# Side-chain replacements in an antibody Fv against a Bacteroidaceae N-acetyltransferase

The starting design is an antibody Fv that sits on a largely helical face of an N-acetyltransferase from Bacteroidaceae. All structures and binding effects described here are computed predictions rather than measurements.

Target sequence: MNPKVLKSNNNYPFKNFSGTVWYVAMGDGDISGFMPLKRNNTGFHIDNYYISDDDPSVIDSLLDSLTEAMNNGKFSLTALVHKRHVRDFRRNHFNTTIELSEYDMMQYAPVGYE

Starting design: VH: QVQLQESGPGLVKPSETLSLTCTVSGFSVSSRDWHWVRQAPGKGLEWLGVIKRNGITYYNTPFTSRLTISVDTSKNQFSLKLSSVTAADTAVYYCARLKAAALAHWGQGTLVTVSS VL: EIVLTQSPDFQSVTPKEKVTITCRASQSVDGVLHWYQQKPDQSPKLLIKHAKTLQSGIPSRFSGSGSGTDFTLTINSLEAEDAATYYCQQFDTYPWTFGQGTKLEIK

Predicted complex (target, then binder):
């Protein structure tokens, strides 16, 4: 697994040897959050992410970088989102597609993708 | 480097439509959310509305019937139209870009005076 | 609509003093509250986002704190260049709103 590491004190993509991309947020030299992207037929999927202390600044920073990358590459992005973070993902242009008991399945469509 | 520049007439007659354009440099207009904010002389900042990257708009409540925000991707611009203006619409108008949930980039502002 | 109420509206301050500006939201904004500085005849400038995250290029004498409904901007040793109007702004809930502003002047 060959991760591609983002620059310090800012979130950036990080990609392993198999092509899995990890977006990592850094704070004071420590990881404050991450979102691993798994490739699928139409774009990417997130199902195992971490946000320290549920900090909305970390979520907004990671998703800002992620959605910009999805726009640039014209990829869709789906995510399995903890209920407590659904509002934060919606603020970052994700929409719920399926409501589950402890999660929502949510989707981001890049600009011009319908 | 992202730069935003407002342009348009500085004087508009009452009951007419105020029309402004924000020209975006250094970044694509189609990949971000774009905001208009105004400030009447001697007053505070007032959020007018946003056009989101998916084309959906949200307008502040007092402006829902008069305000239109739109994007022209061929010119890398976004625009504001405010119909039926009165003297109360005299203000400095700013365009701004959303980044990571904050308005981090602002234009220089342009004064629009509504007067006969 | 979420109303943001700043305090004080105006303060005349001596250089080197500590200044505290508060912003109270009418309902929780879950830390999605930002502070802007606006000097005369200039555009607003983002100082702090998400209540406490200092922006690049902003002096360390500025700090922010708070969550939920009560937020504070602190300037720990006022400089003459800090004379400006300060706005809090929430963008947790549409319509996005600004506080009424706090004007600081140097004595």
């Amino acid at each position: 697994m060959n991760p591609k590491v983002l620059k310090s004190n800012n979130n950036y993509p990080f990609k392993n040897f198999s092509g899995t991309v990890w977006y990592v947020a850094m704070g004071d030299g420590d990881i404050s959050g991450f979102m691993p992207l798994k490739r699928n037929n139409t774009g990417f999927h997130i199902d195992n992410y971490y946000i320290s202390d549920d900090d909305p600044s970390v979520i907004d920073s990671l998703l800002d970088s992620l959605t910009e990358a999805m726009n640039n590459g014209k990829f869709s992005l789906t995510a399995l989102v903890h209920k407590r973070h659904v509002r934060d993902f919606r603020r970052n242009h994700f929409n719920t597609t399926i409501e589950l008991s402890e999660y929502d399945m949510m989707q981001y469509a890049p600009v011009g993708y319908e | 480097q992202v730069q935003l520049q407002e342009s348009g007439p500085g004087l508009v007659k009452p009951s007419e439509t105020l029309s402004l354009t924000c020209t975006v440099s250094g970044f694509s207009v189609s990949s971000r959310d774009w905001h208009w904010v105004r400030q009447a002389p001697g007053k505070g900042l007032e959020w007018l509305g946003v056009i989101k990257r998916n084309g959906i708009t949200y307008y502040n409540t007092p402006f829902t019937s008069r305000l239109t925000i739109s994007v022209d991707t061929s010119k890398n611009q976004f625009s504001l139209k405010l119909s039926s203006v009165t003297a109360a619409d005299t203000a400095v108008y700013y365009c701004a870009r959303l980044k990571a949930a904050a308005l981090a980039h602002w234009g220089q502002g342009t004064l629009v005076t509504v007067s006969s | 609509e979420i109303v943001l109420t700043q305090s004080p509206d105006f303060q005349s301050v001596t250089p080197k003093e500590k200044v505290t500006i508060t912003c109270r939201a009418s309902q929780s904004v879950d830390g999605v509250l930002h502070w802007y500085q606006q000097k005369p005849d200039q555009s607003p400038k983002l100082l702090i986002k998400h209540a406490k995250t200092l922006q690049s290029g902003i002096p360390s004498r500025f700090s922010g704190s708070g969550s939920g409904t009560d937020f504070t901007l602190t300037i720990n040793s006022l400089e003459a260049e800090d004379a400006a109007t300060y706005y809090c702004q929430q963008f947790d809930t549409y319509p996005w709103t600004f506080g009424q502003g706090t004007k600081l002047e140097i004595k």

Numbering is sequential along each chain; antibody residues are marked heavy or light, and all others belong to the target. Heavy Arg32 forms salt bridges with Asp64 and Glu68, and heavy Lys99 with Asp64, while heavy Asp33, heavy Lys52 and heavy Arg53 gather around His93. The light chain covers Pro56, Ser57 and Asp60 and reaches Arg87 and Arg91. This design is the first reference, and any design that outranks the reference takes its place.

## 1. Heavy Asp33Ser

Heavy Asp33, in CDR-H1, hydrogen-bonds to His93. With serine, the design ranks worse. No reliable pose emerges, but serine may be too short to keep the bond.

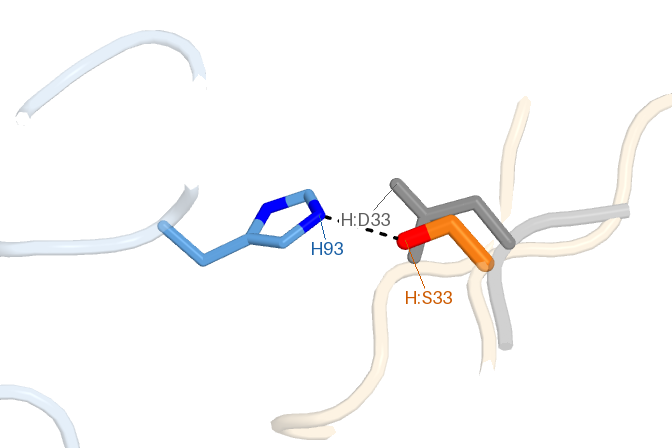
Heavy Asp33Ser beside His93, with the old side chain gray, the new one orange and the target blue. These views use one predicted model apiece and draw its polar contacts as dashes; the text goes by what most predictions agree on, which may be fewer bonds.

## 2. Light His50Lys

In CDR-L2, light His50 lies against Pro56, Ser57 and Asp60, hydrogen-bonding to the last. Lysine brings a large predicted loss, and the complex cannot be modelled with confidence. The ring's shape and hydrogen bond probably matter more than a positive charge near Asp60.

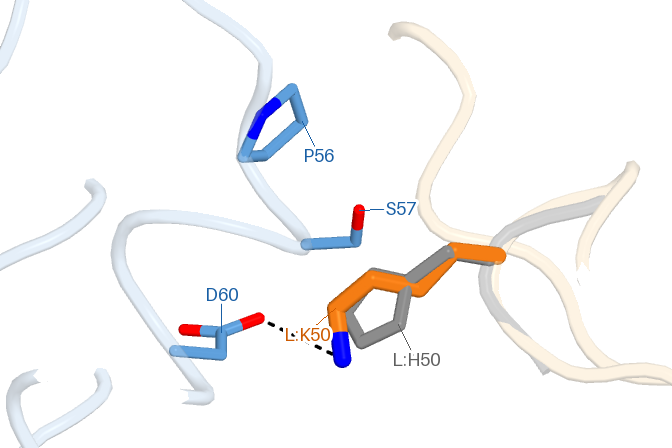
Light His50Lys with target Pro56, Ser57 and Asp60.

## 3. Heavy Asp33Glu

This replacement keeps the charge of heavy Asp33, the partner of His93, and adds one methylene. Predicted binding is weaker, and the pose is uncertain. Since serine also loses, the site appears to need a carboxylate at aspartate's reach.

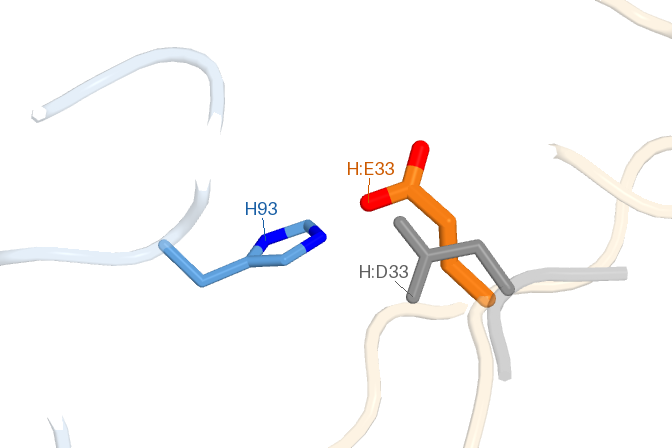
Heavy Asp33Glu with target His93.

## 4. Light Asp30Met

Light Asp30, in CDR-L1, only grazes Pro56. The methionine design ranks about the same and is not kept. It makes no persistent contact here, and heavy Lys52 leaves His93, suggesting that neither contact contributes much in this reference.

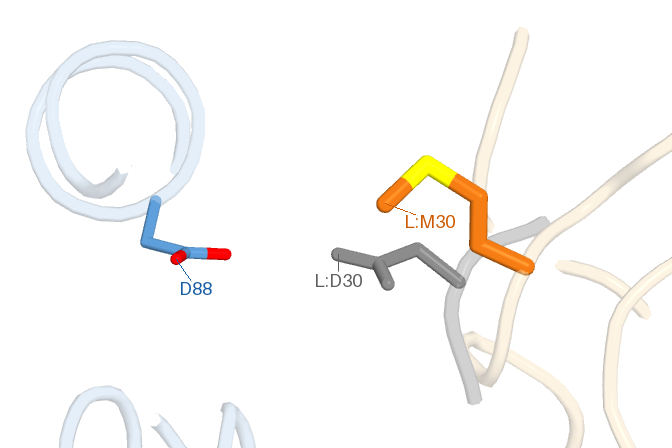
Light Asp30Met with target Asp88.

## 5. Heavy Ala101Pro

Heavy Ala101, in CDR-H3, rests against Asp60. The proline design is expected to be a far weaker binder. It has no dependable pose to inspect, though proline's constrained backbone may distort the loop.

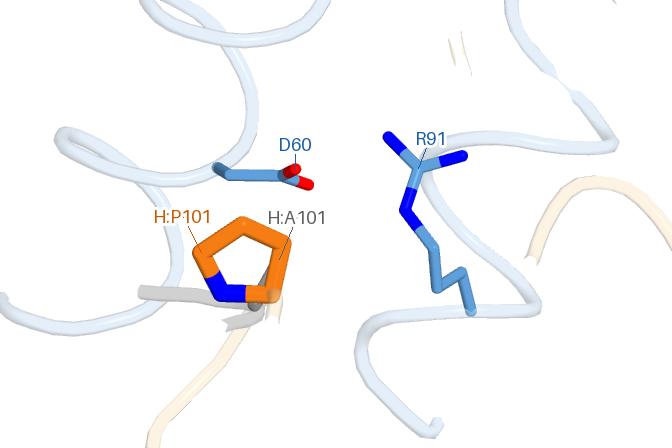
Heavy Ala101Pro with target Asp60 and Arg91.

## 6. Heavy Ala100Arg

Neighbouring heavy Ala100 touches Asp64 and hydrogen-bonds to it through the backbone. Arginine gives a predicted loss. Its placement is unresolved, but its bulk plausibly outweighs any attraction to this acidic helix.

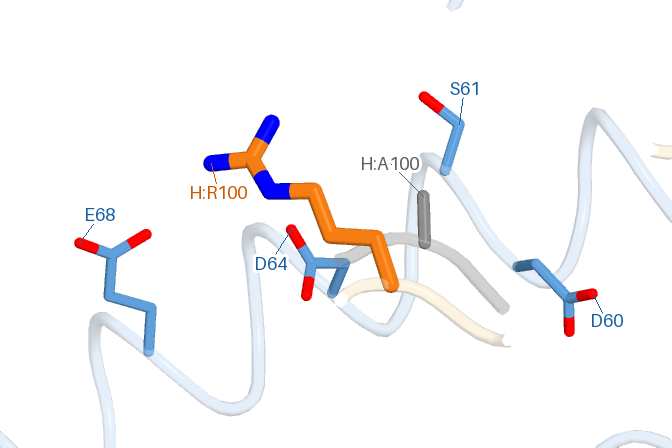
Heavy Ala100Arg with target Asp60, Ser61, Asp64 and Glu68.

## 7. Heavy Ser30Tyr

Heavy Ser30, in CDR-H1, makes marginal contact with Val111. Predicted binding is essentially unchanged with tyrosine, so serine stays. The ring lies against Val111 and Gly112, near the target's C-terminus, where added contact may be too peripheral to help.

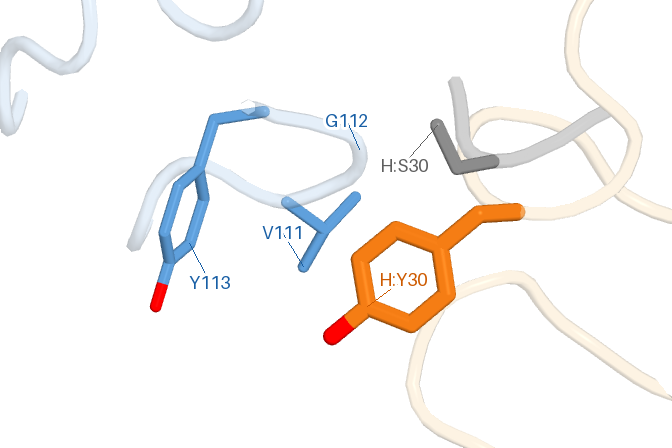
Heavy Ser30Tyr with target Val111, Gly112 and Tyr113.

## 8. Heavy Arg53Leu

From CDR-H2, heavy Arg53 hydrogen-bonds to Thr67, His93 and Tyr108 and leans on His93 and Val111. The leucine design ranks about level with the reference, which stands. Leucine retains the packing without the hydrogen bonds, implying that those bonds bring little net benefit.

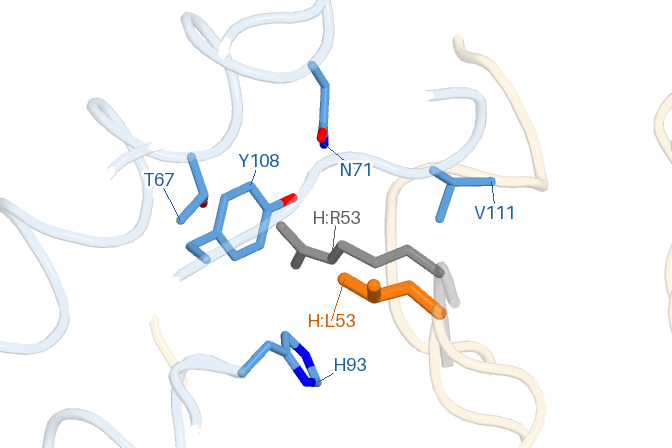
Heavy Arg53Leu with target Thr67, Asn71, His93, Tyr108 and Val111.

## 9. Light Val32Tyr

Light Val32, in CDR-L1, contacts Pro56 and Arg91. Tyrosine yields a predicted gain, and this design becomes the reference.

The ring meets Pro56 and Arg87, and the residue hydrogen-bonds to Asp88. Elsewhere, light Thr53 gains a hydrogen bond to Ser57, and heavy Arg53 trades its bond to His93 for one to the Ala109 backbone. Heavy Lys52 loses contact with His93, and light Thr93 its bond to Arg87. The gain likely arises because tyrosine offers both a broad packing surface and a polar tip that valine lacks.

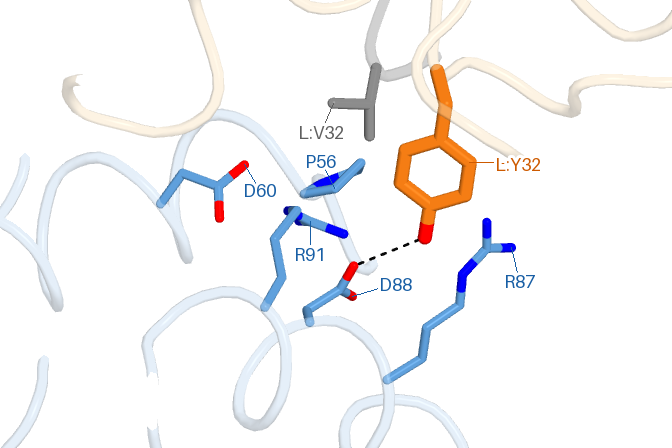
Light Val32Tyr with target Pro56, Asp60, Arg87, Asp88 and Arg91.

## 10. Heavy Ala100Pro

In the new reference, heavy Ala100 sits against Asp60 and Asp64. With proline, predicted binding is far weaker. Both contacts persist and heavy Lys99 adds packing against Asp64, but heavy Ala101 parts from Asp60 and light Tyr32 from Pro56. Proline, being rigid and lacking an amide hydrogen, may alter how the loop and its neighbours seat.

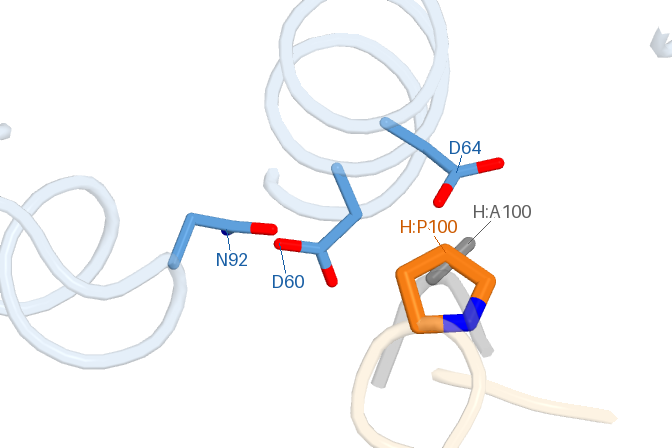
Heavy Ala100Pro with target Asp60, Asp64 and Asn92.

## 11. Light Phe91Tyr

Light Phe91, in CDR-L3, lies against Arg91. The tyrosine design ranks worse. It still touches Arg91, so the contacts leave the loss unexplained; one possibility is that the hydroxyl is buried without a partner.

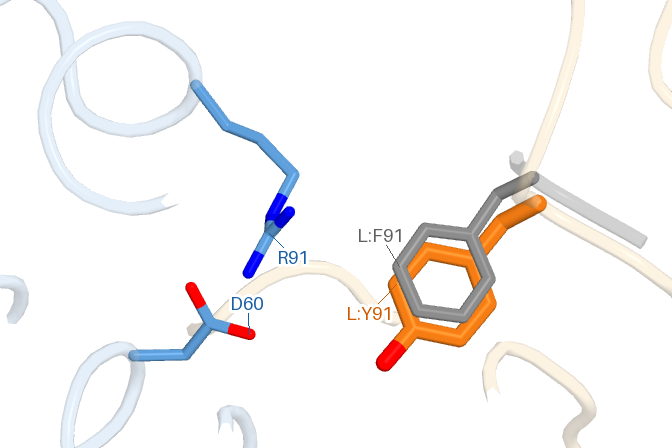
Light Phe91Tyr with target Asp60 and Arg91.

## 12. Light Asp92Glu

Light Asp92 holds Arg87 through a salt bridge and a backbone hydrogen bond. Glutamate leaves predicted binding about the same and is not carried forward. The salt bridge survives and the backbone bond goes, while Arg87 gains a salt bridge with light Asp30 and a hydrogen bond with light Tyr32. These changes may cancel out.

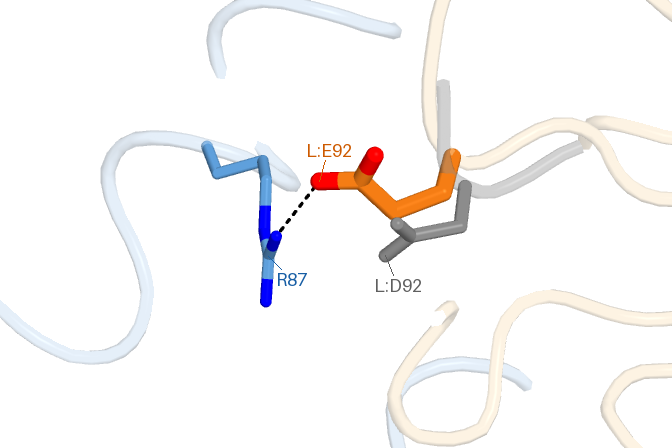
Light Asp92Glu with target Arg87.

## 13. Heavy Ala101Arg

Heavy Ala101 presents only a small side chain to Asp60. With arginine, the design is expected to be a weaker binder.

Arginine touches Asp60, Arg91 and Asn92 and hydrogen-bonds to the Arg91 backbone, but brings its positive charge close to that of Arg91. Heavy Arg53 gives up Tyr108 and Ala109 for a bond to Thr67, light Asp30 pairs with Arg87, and light Asp92 gains a backbone hydrogen bond to Arg91. Repulsion and crowding probably outweigh the added contacts.

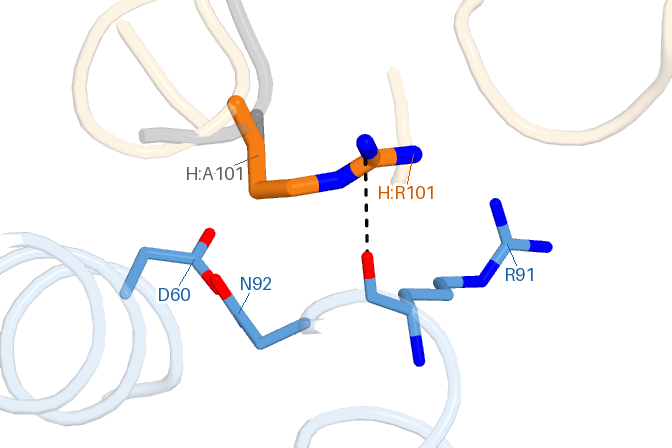
Heavy Ala101Arg with target Asp60, Arg91 and Asn92.

## 14. Heavy Ser31Phe

Heavy Ser31, in CDR-H1, scarcely reaches Asn71 and Val111. The phenylalanine design ranks better and becomes the reference, retaining light Tyr32. The ring settles against both target residues, and heavy Lys52 regains contact with His93. Phenylalanine seems to fill a space that serine leaves open.

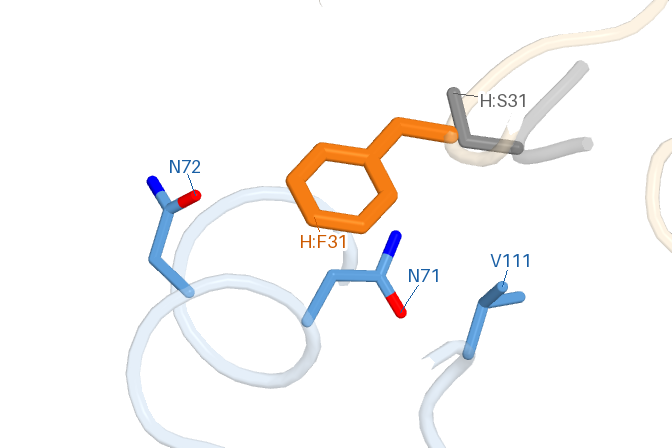
Heavy Ser31Phe with target Asn71, Asn72 and Val111.

## 15. Heavy Lys52Leu

Heavy Lys52, in CDR-H2, rests on His93 without forming a salt bridge to the target. Predicted binding is stronger with leucine, and the replacement is kept. Leucine maintains the His93 contact, while heavy Phe27 now meets Glu68. A nonpolar side chain presumably provides the packing without the cost of partly burying a charge.

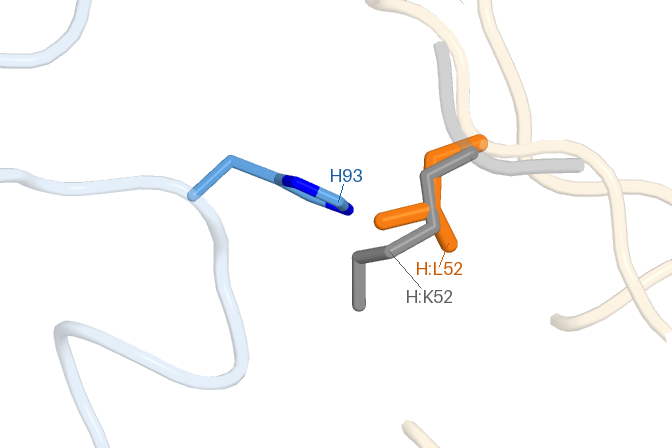
Heavy Lys52Leu with target His93.

## The final design and what the target favours

The best design combines light Val32Tyr with heavy Ser31Phe/Lys52Leu. It ranks far better than the start, and its interface is modelled with confidence.

Final design: VH: QVQLQESGPGLVKPSETLSLTCTVSGFSVSFRDWHWVRQAPGKGLEWLGVILRNGITYYNTPFTSRLTISVDTSKNQFSLKLSSVTAADTAVYYCARLKAAALAHWGQGTLVTVSS VL: EIVLTQSPDFQSVTPKEKVTITCRASQSVDGYLHWYQQKPDQSPKLLIKHAKTLQSGIPSRFSGSGSGTDFTLTINSLEAEDAATYYCQQFDTYPWTFGQGTKLEIK

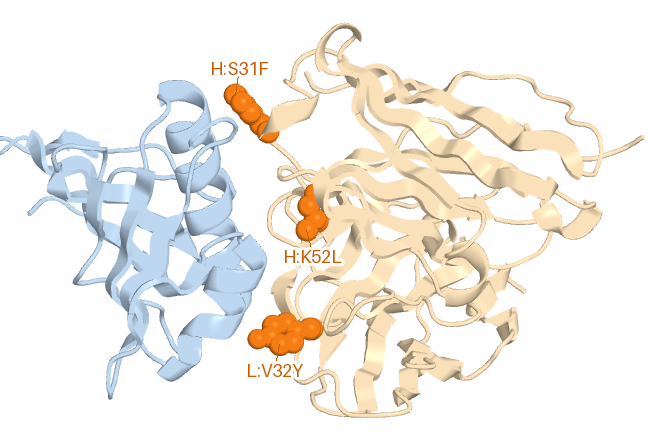
The final complex, with the target pale blue, the antibody pale orange and side chains that differ from the start as orange spheres.

The predictions favour a binder that matches the target's charges: heavy Arg32 and heavy Lys99 face the acidic Asp64 and Glu68 patch, while light Asp30 and light Asp92 face Arg87. The two basic residues are never replaced, so their importance is inferred from contacts alone. Specific fits are preferred at heavy Asp33 against His93, light His50 against Asp60, and light Phe91 against Arg91. Heavy positions 100 and 101, close against the acidic helix, favour small alanines.

Around this core, the predictions reward tyrosine at light 32 to reach Asp88, phenylalanine at heavy 31 to cover Asn71 and Val111, and leucine at heavy 52 beside His93. Heavy 30, heavy 53, light 30 and light 92 each tolerate the one alternative tried. The predictions argue against proline or arginine at heavy 100 and 101, serine or glutamate at heavy 33, lysine at light 50, and an added hydroxyl at light 91. Extra contacts appear to help only when size and charge also suit the site.